# Nanobody mutations against a Thalassospira stress-response A/B barrel protein

The target was the stress-response A/B barrel domain-containing protein from Thalassospira.

Target sequence: MLRHIVLLQISDAVPASEIDGLLRELSEVALETPGIRAFVGGPKTPGSGMSQGFTHALTIDFTDALARDSYLSGLDKDGVGRRISEMTVGGLGGVLAINIDISDMKAPDDMAPKKLQAKWT

Starting nanobody, numbered sequentially along the chain: EVQLVESGGGVVQPGGSLRLSCAASGFSISIKVLYWYRQAAGIERELIASISRDGSTNYVDSVKGRFTISRDNSENTMYLQMNSLRAEDTGLYYCAANDLDGYRVNGYWGQGTLVTVSS

Co-folded model of the target and the binder:
């Protein structure tokens, strides 16, 4: 299982309605992505001193790389990457993304119906 | 608790038919994206059919025209009608559902039901 983590430095000039529109678009592409396990996105909580200017985060869990590539293809088709770069401080410089492999952290039967596994919380 | 439970699998001759059911509990399927996957021995799980919130369906080429995905929101159950079954359709069949709540998406899976197509 693959976890995709994205941090965004969204400009203070961006209205809340545009941020909500972005989150809606990202979540709707995720809803239509085969093999998605979880999508969570939103603003950072107040009080962090180590956010480095990042304001929002997404965490997206996929069954495999094929599911991730399907999601990213869906985003490209809708022009979401361009919209993100128009909203961030410094364009793509305001986007940090990494992937981690979390397969060893799950129960052996990942076919069972489940909510997002709580081993991370 | 959210659960998806498949049923209706079994042994069938080539050219035969089966209807699989995926009963959901703990949530409503009425606004979900629903999927059928299959896994043959030694092969990775493959998506074979989907039904979107608006009722739009998609199929992989190998099942198109033979398999029909549908749902009954009043029974909270999704179906896969499988016709003209072939030996290569043998495998473990899973249902899956993507749920949206606010900006959060969760994916759920069933345990699978076995379909064996043998002469």
């Amino acid at each position: 299982m693959l976890r995709h983590i994205v941090l965004l430095q969204i400009s203070d000039a961006v209205p809340a309605s545009e941020i909500d529109g972005l989150l809606r678009e990202l979540s709707e592409v995720a809803l239509e992505t085969p093999g998605i396990r979880a999508f969570v996105g939103g603003p950072k909580t107040p009080g962090s001193g180590m956010s480095q200017g990042f304001t929002h985060a997404l965490t997206i869990d996929f069954t495999d790389a094929l599911a991730r590539d399907s999601y990213l293809s869906g985003l490209d088709k809708d022009g979401v990457g361009r919209r993100i770069s128009e909203m961030t401080v410094g364009g793509l410089g305001g986007v940090l993304a990494i992937n981690i492999d979390i397969s060893d952290m799950k129960a052996p039967d990942d076919m069972a119906p489940k909510k997002l596994q709580a081993k991370w919380t | 608790e959210v659960q998806l439970v498949e049923s209706g699998g079994g042994v069938v001759q080539p050219g035969g038919s089966l209807r699989l059911s995926c009963a959901a509990s703990g949530f409503s399927i009425s606004i979900k994206v629903l999927y059928w996957y299959r896994q043959a021995a030694g092969i990775e799980r493959e998506l074979i059919a989907s039904i979107s919130r608006d009722g739009s369906t998609n199929y992989v080429d190998s099942v198109k025209g033979r398999f029909t995905i549908s749902r009954d929101n009043s029974e909270n159950t999704m179906y896969l009608q499988m016709n003209s079954l072939r030996a290569e359709d043998t495998g473990l069949y899973y249902c899956a559902a993507n749920d949206l709540d606010g900006y959060r998406v969760n994916g759920y899976w069933g345990q699978g039901t076995l379909v064996t197509v043998s002469s």

All structures and changes in binding were computed, and none was checked by measurement.

## Round 1: asparagine 98 to phenylalanine, tyrosine 103 to aspartate

This variant was predicted to bind far worse than the starting design, which remained the template, the best design so far. In the binder's CDR3, Asn98 had hydrogen-bonded to the backbone of target Leu31 and Thr33. Binder Tyr103 had lain against helix residues Asp20, Leu23 and Arg24 of the target, bonding to the Asp20 backbone. The variant could not be placed reliably, and the two effects could not be separated.

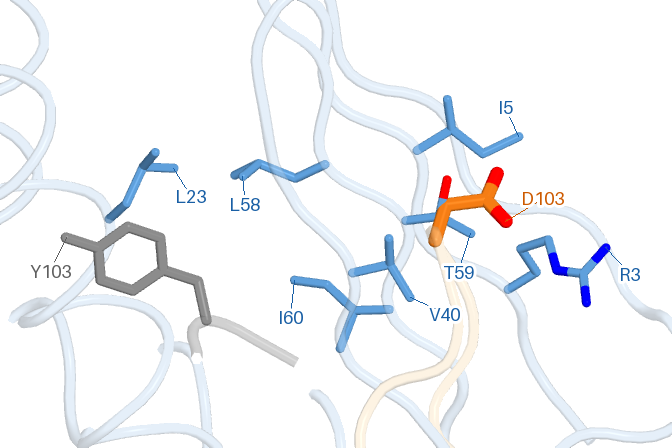
Tyrosine 103 to aspartate overlaid on the template's pose, with the old side chain gray, the new one orange, and target residues including Leu23 and Val40 blue. Each close-up shows one of several predicted models, with close polar atoms joined by dashes; the discussion ignores those that don't recur across predictions.

## Round 2: arginine 53 to tyrosine, glycine 102 to aspartate

With these two mutations, predicted binding went down sharply. Arg53 in CDR2 had rested on target Leu31, while Gly102 in CDR3 had only grazed target Ser27. No dependable model of the complex emerged, so either mutation could have been responsible.

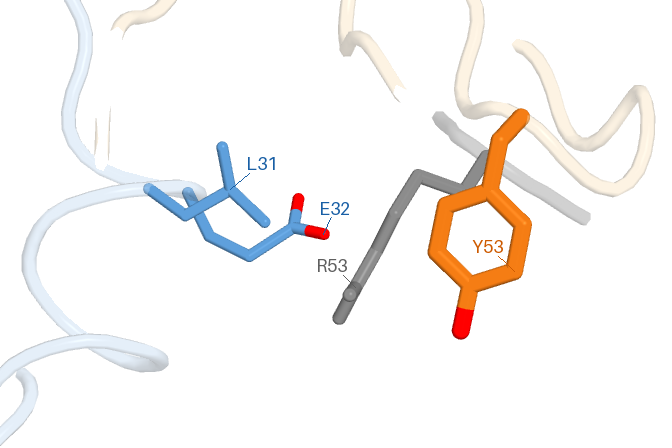
Arginine 53 to tyrosine overlaid on the template's pose, near target Leu31 and Glu32.

## Round 3: arginine 53 to valine, tyrosine 103 to phenylalanine

Carrying this pair, the binder was expected to bind less readily, and its placement was uncertain. Valine may have been too short to reach target Leu31 as arginine had. Phenylalanine kept the ring of binder Tyr103 but lacked the hydroxyl for bonding to the backbone of target Asp20.

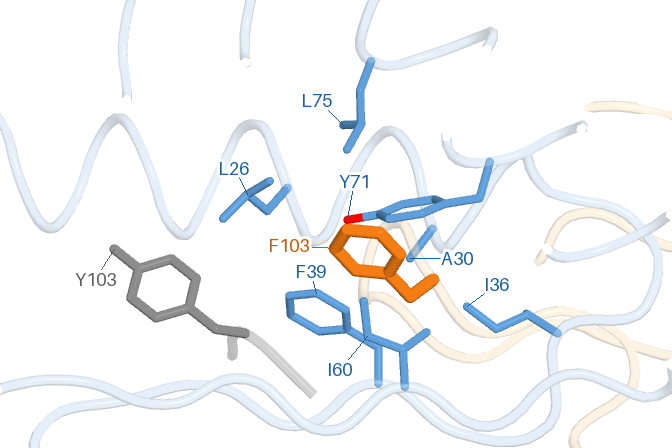
Tyrosine 103 to phenylalanine overlaid on the template's pose, with target residues including Leu26, Ala30 and Phe39.

## Round 4: arginine 53 to lysine

The computed outcome of this mutation was a strongly destabilized complex. Lysine preserved the positive charge, yet the binder had no trustworthy pose. Charge alone therefore seemed insufficient, and arginine's reach and flat guanidinium group may have mattered beside target Leu31.

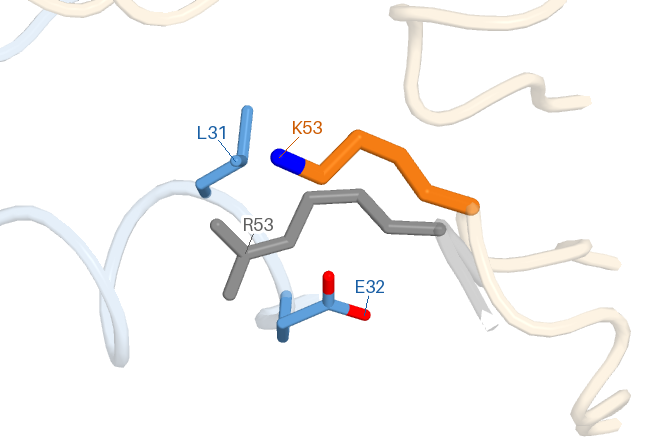
Arginine 53 to lysine, near target Leu31 and Glu32.

## Round 5: tyrosine 35 to phenylalanine

This variant was predicted to bind far better and became the template. Both rings at this CDR1 position sat against Pro34 in a target loop, so the contacts did not explain the gain. One possibility was that the tyrosine hydroxyl had been shielded from water without a bonding partner, a cost that phenylalanine avoided.

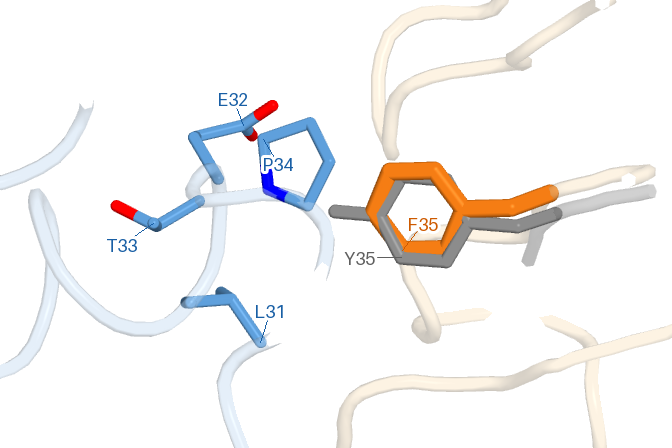
Tyrosine 35 to phenylalanine, near target Leu31, Glu32, Thr33 and Pro34.

## Round 6: asparagine 98 to methionine, valine 105 to methionine

With the two methionines, predicted binding went down. Binder Met98 lost the hydrogen bonds to target Leu31 and Thr33 and only brushed Leu31. Binder Met105 kept valine's backbone bond to target Phe39 and most of its packing, but exchanged target Ser27 for Ala38.

The binder also shifted. Its Leu100 reached target Glu28 and its Tyr103 reached target Gly41, while its Phe35, Tyr37 and Arg53 let go of target Pro34, Gly35 and Leu31, respectively. The new contacts apparently did not repay the losses.

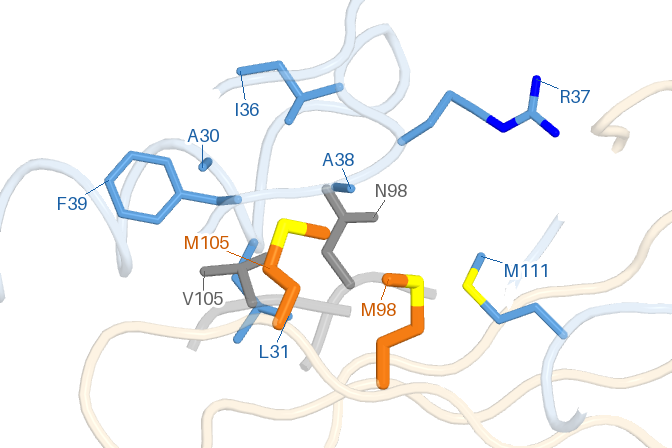
Valine 105 to methionine and asparagine 98 to methionine, with target residues including Leu31, Ala38 and Phe39.

## Round 7: asparagine 98 to tyrosine

Given tyrosine here, the binder was expected to bind far less readily, and it could not be positioned with confidence. Asparagine's small amide had bonded to the backbone of target Leu31 and Thr33, where a helix gave way to a loop. A bulky ring probably could neither fit there nor reproduce those bonds.

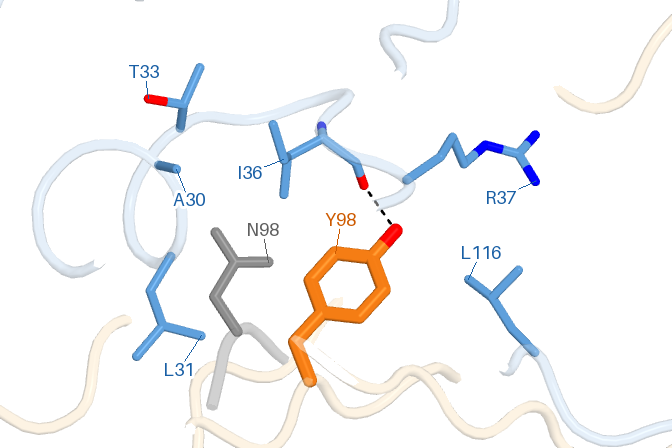
Asparagine 98 to tyrosine, with target residues including Ala30, Leu31 and Thr33.

## Round 8: phenylalanine 35 to lysine, valine 105 to tyrosine

Together these mutations greatly destabilized the modelled complex, leaving no reliable pose. Lysine put a charge where the binder's ring had met target Pro34. Tyrosine may have overfilled the space that binder Val105 had occupied among target Ser27, Ala30, Leu31 and Phe39. Neither mutation was tested alone.

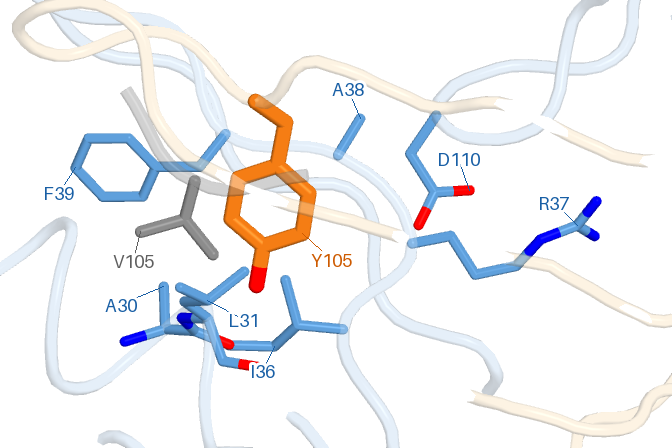
Valine 105 to tyrosine, with target residues including Ala30, Leu31 and Phe39.

## Round 9: tyrosine 108 to phenylalanine

This variant was predicted to bind worse than the template. Neither residue at this CDR3 position made a lasting contact with the target, so the interface offered no explanation for the cost of removing the hydroxyl.

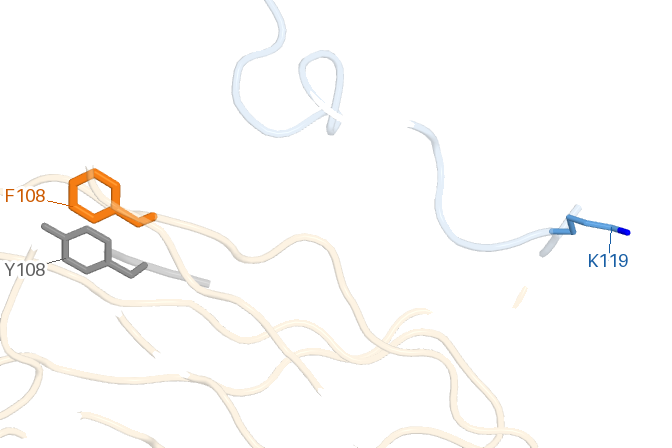
Tyrosine 108 to phenylalanine, shown with target Lys119.

## Round 10: glycine 107 to tryptophan

On this mutation, predicted binding fell steeply. Gly107 in CDR3 had formed a backbone-to-backbone hydrogen bond with Arg37 on a target strand. The variant had no well-defined pose, plausibly because the large indole prevented the two backbones from approaching.

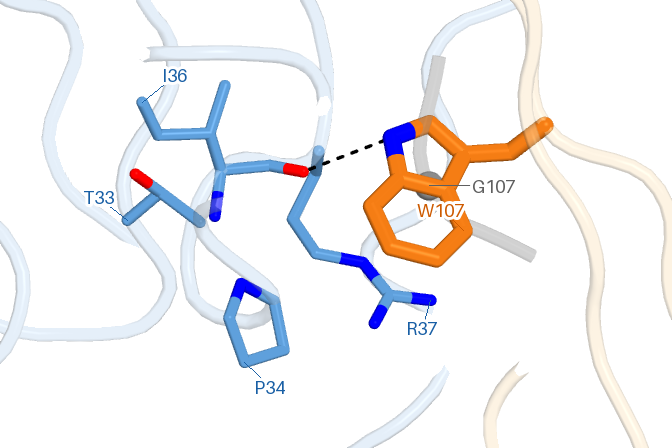
Glycine 107 to tryptophan, near target Thr33, Pro34, Ile36 and Arg37.

## Round 11: glycine 107 to valine

Carrying valine here, the binder was expected to bind much less readily. Its Val107 leaned on target Arg37, but the backbone bond was gone and the pose moved. Binder Tyr103 gained contact with target Gly41, while binder Phe35 left target Pro34, binder Arg53 left target Leu31, and binder Asn98 lost its bond to target Thr33. Even a modest side chain seemed to obstruct the close approach that glycine allowed.

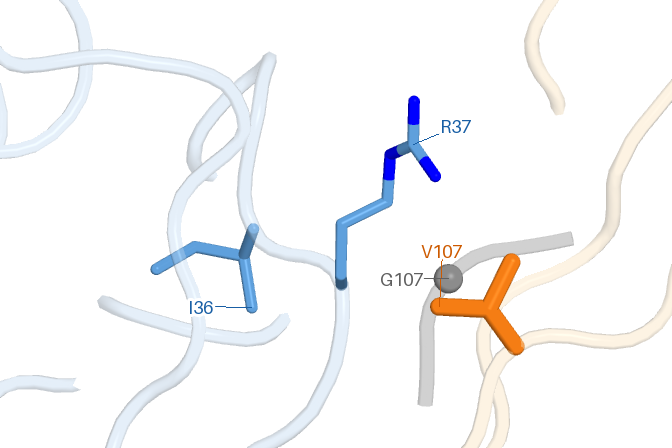
Glycine 107 to valine, near target Ile36 and Arg37.

## Round 12: phenylalanine 35 to threonine, valine 105 to tryptophan

The computed result of this pair was a far less stable complex, with no convincing arrangement of the two chains. Threonine offered target Pro34 much less nonpolar surface than a ring, and tryptophan was probably too large for valine's niche between the target's helix and strand. Their separate contributions remained unknown.

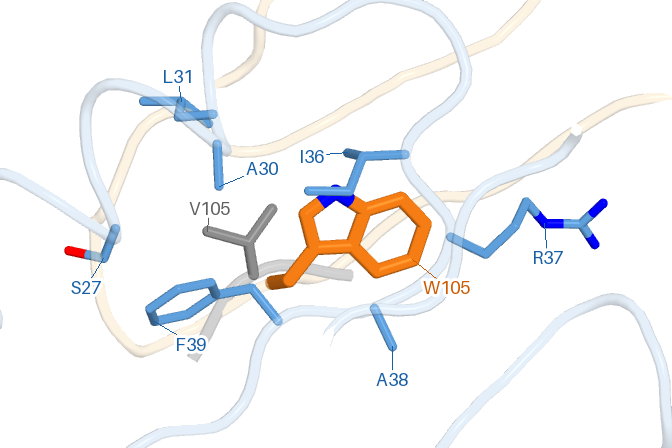
Valine 105 to tryptophan overlaid on the template's pose, with target residues including Ser27, Ala30, Leu31 and Phe39.

## Round 13: valine 33 to isoleucine

This variant was predicted to bind far worse. Ile33 in CDR1 touched target Leu31 and Glu32, as valine had, but the binder moved. Its Ser52 lost a hydrogen bond to target Glu32, and its Arg53 came off target Leu31. The one extra carbon may have pushed these CDR2 residues away from the helix.

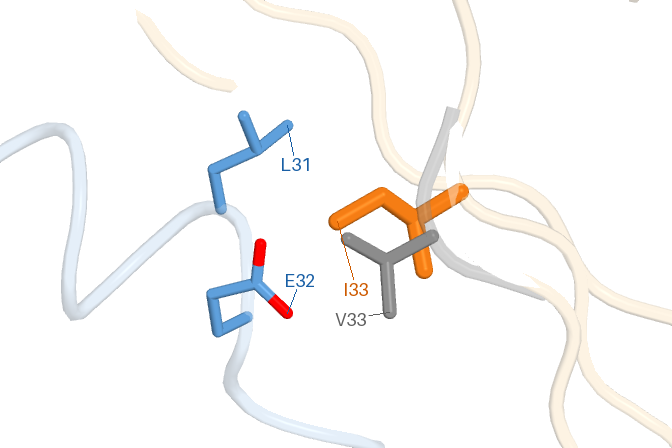
Valine 33 to isoleucine, near target Leu31 and Glu32.

## Round 14: serine 52 to threonine

With threonine here, predicted binding went down. Ser52 in CDR2 had hydrogen-bonded to target Glu32, whereas threonine made only a glancing contact. Its branching methyl may have turned the hydroxyl aside without supplying useful packing in exchange.

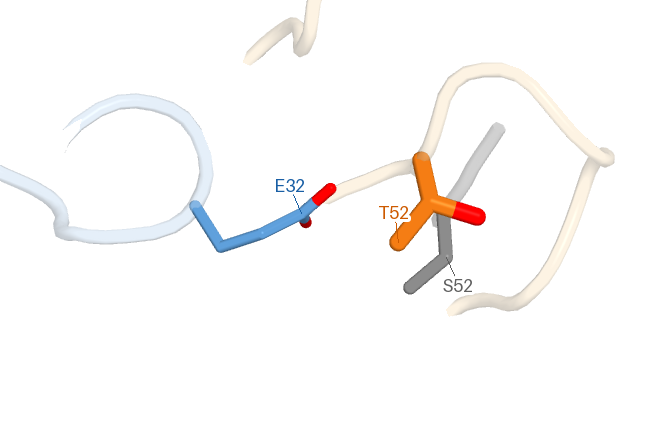
Serine 52 to threonine, near target Glu32.

## Round 15: lysine 32 to leucine

Given leucine here, the binder was expected to bind more readily, and the mutation joined Phe35 in the template. Neither side chain at this CDR1 position touched the target consistently, and binder Trp109 lost its contact with target Arg37. The contacts thus did not account for the gain, which may have been an indirect effect on the loop.

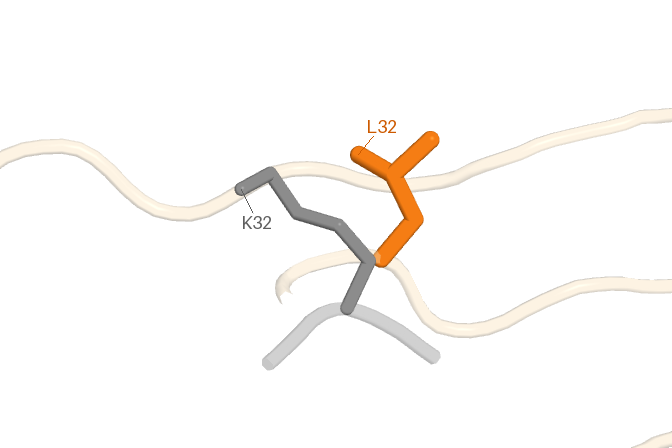
Lysine 32 to leucine, with no target residue close enough to draw.

## Round 16: serine 52 to phenylalanine, aspartate 99 to threonine

These mutations stabilized the modelled complex, and both entered the template. Binder Phe52 lay against target Glu32 in place of serine's hydrogen bond, suggesting that packing could substitute for that bond. Thr99 in CDR3 only skimmed target Leu31, as aspartate had, and binder Leu100 lost contact with target Ser27. The new ring or the removal of a negative charge could have helped, but neither was isolated.

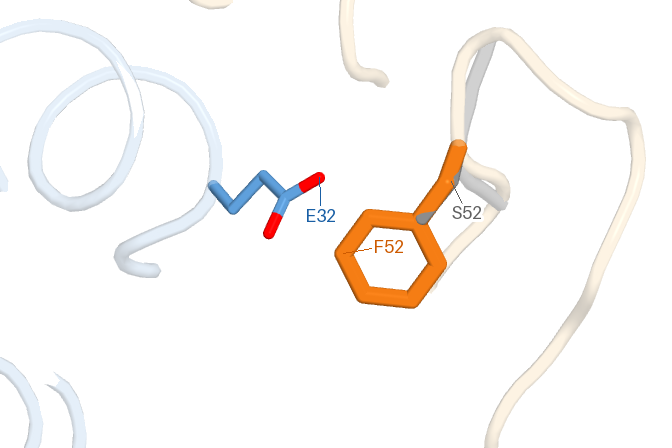
Serine 52 to phenylalanine, near target Glu32.

## Round 17: arginine 53 to glycine, arginine 104 to valine

This variant was predicted to bind far worse and was not kept. Binder Gly53 gave up the contact with target Leu31, binder Val104 retained arginine's contact with target Val40, and the pose shifted. The loss agreed with the other replacements of binder Arg53, although Val104 may have contributed.

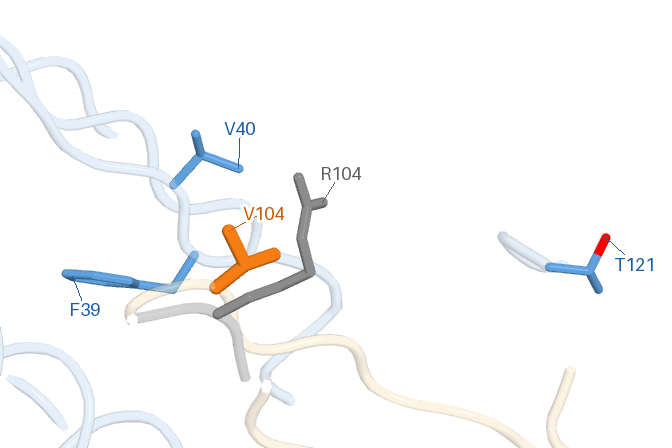
Arginine 104 to valine, near target Phe39, Val40 and Thr121.

## Final design

The round 16 template ranked highest and was predicted to bind far better than the start, with a confidently modelled interface. It carried lysine 32 to leucine, tyrosine 35 to phenylalanine, serine 52 to phenylalanine and aspartate 99 to threonine.

Final sequence: EVQLVESGGGVVQPGGSLRLSCAASGFSISILVLFWYRQAAGIERELIASIFRDGSTNYVDSVKGRFTISRDNSENTMYLQMNSLRAEDTGLYYCAANTLDGYRVNGYWGQGTLVTVSS

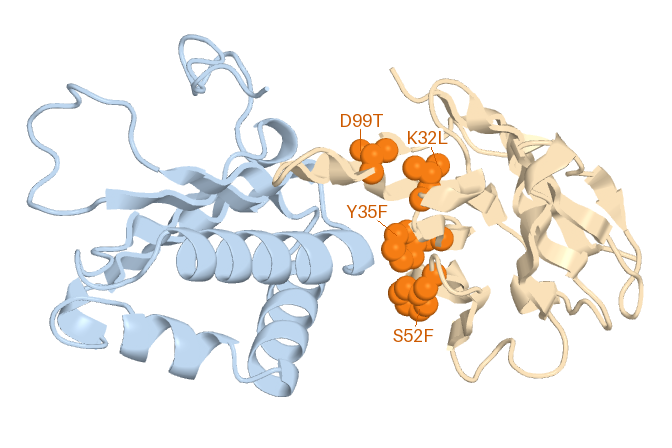
The final complex, with the target pale blue, the binder pale orange and the side chains that differ from the start as orange spheres.

## What the target wanted from a binder

The predictions favored a close fit around target Leu31, supplied by binder Val33, Arg53, Asn98 and Leu100, with the small amide of Asn98 also bonding to the target backbone. Target Pro34 suited the nonpolar binder residues Phe35 and Leu47, while binder Tyr37 bonded to the backbone of target Gly35. Beside target Glu32, binder Phe52 was favored when introduced with Thr99.

In CDR3, the preferred designs kept Tyr103 against the target helix and used compact Val105 and Gly107 to pair with the backbone of target Phe39 and Arg37. Binder Leu32 and Tyr108 were preferred despite lacking steady contacts.

The predictions disfavored added bulk at binder positions 33, 98 and 107, lysine at 53 and threonine at 52. Larger residues at 105 and replacements of Tyr103 also fared poorly, though only tested alongside other mutations. Chemical similarity was a weak guide, since adding one carbon or removing one hydroxyl could change predicted binding greatly.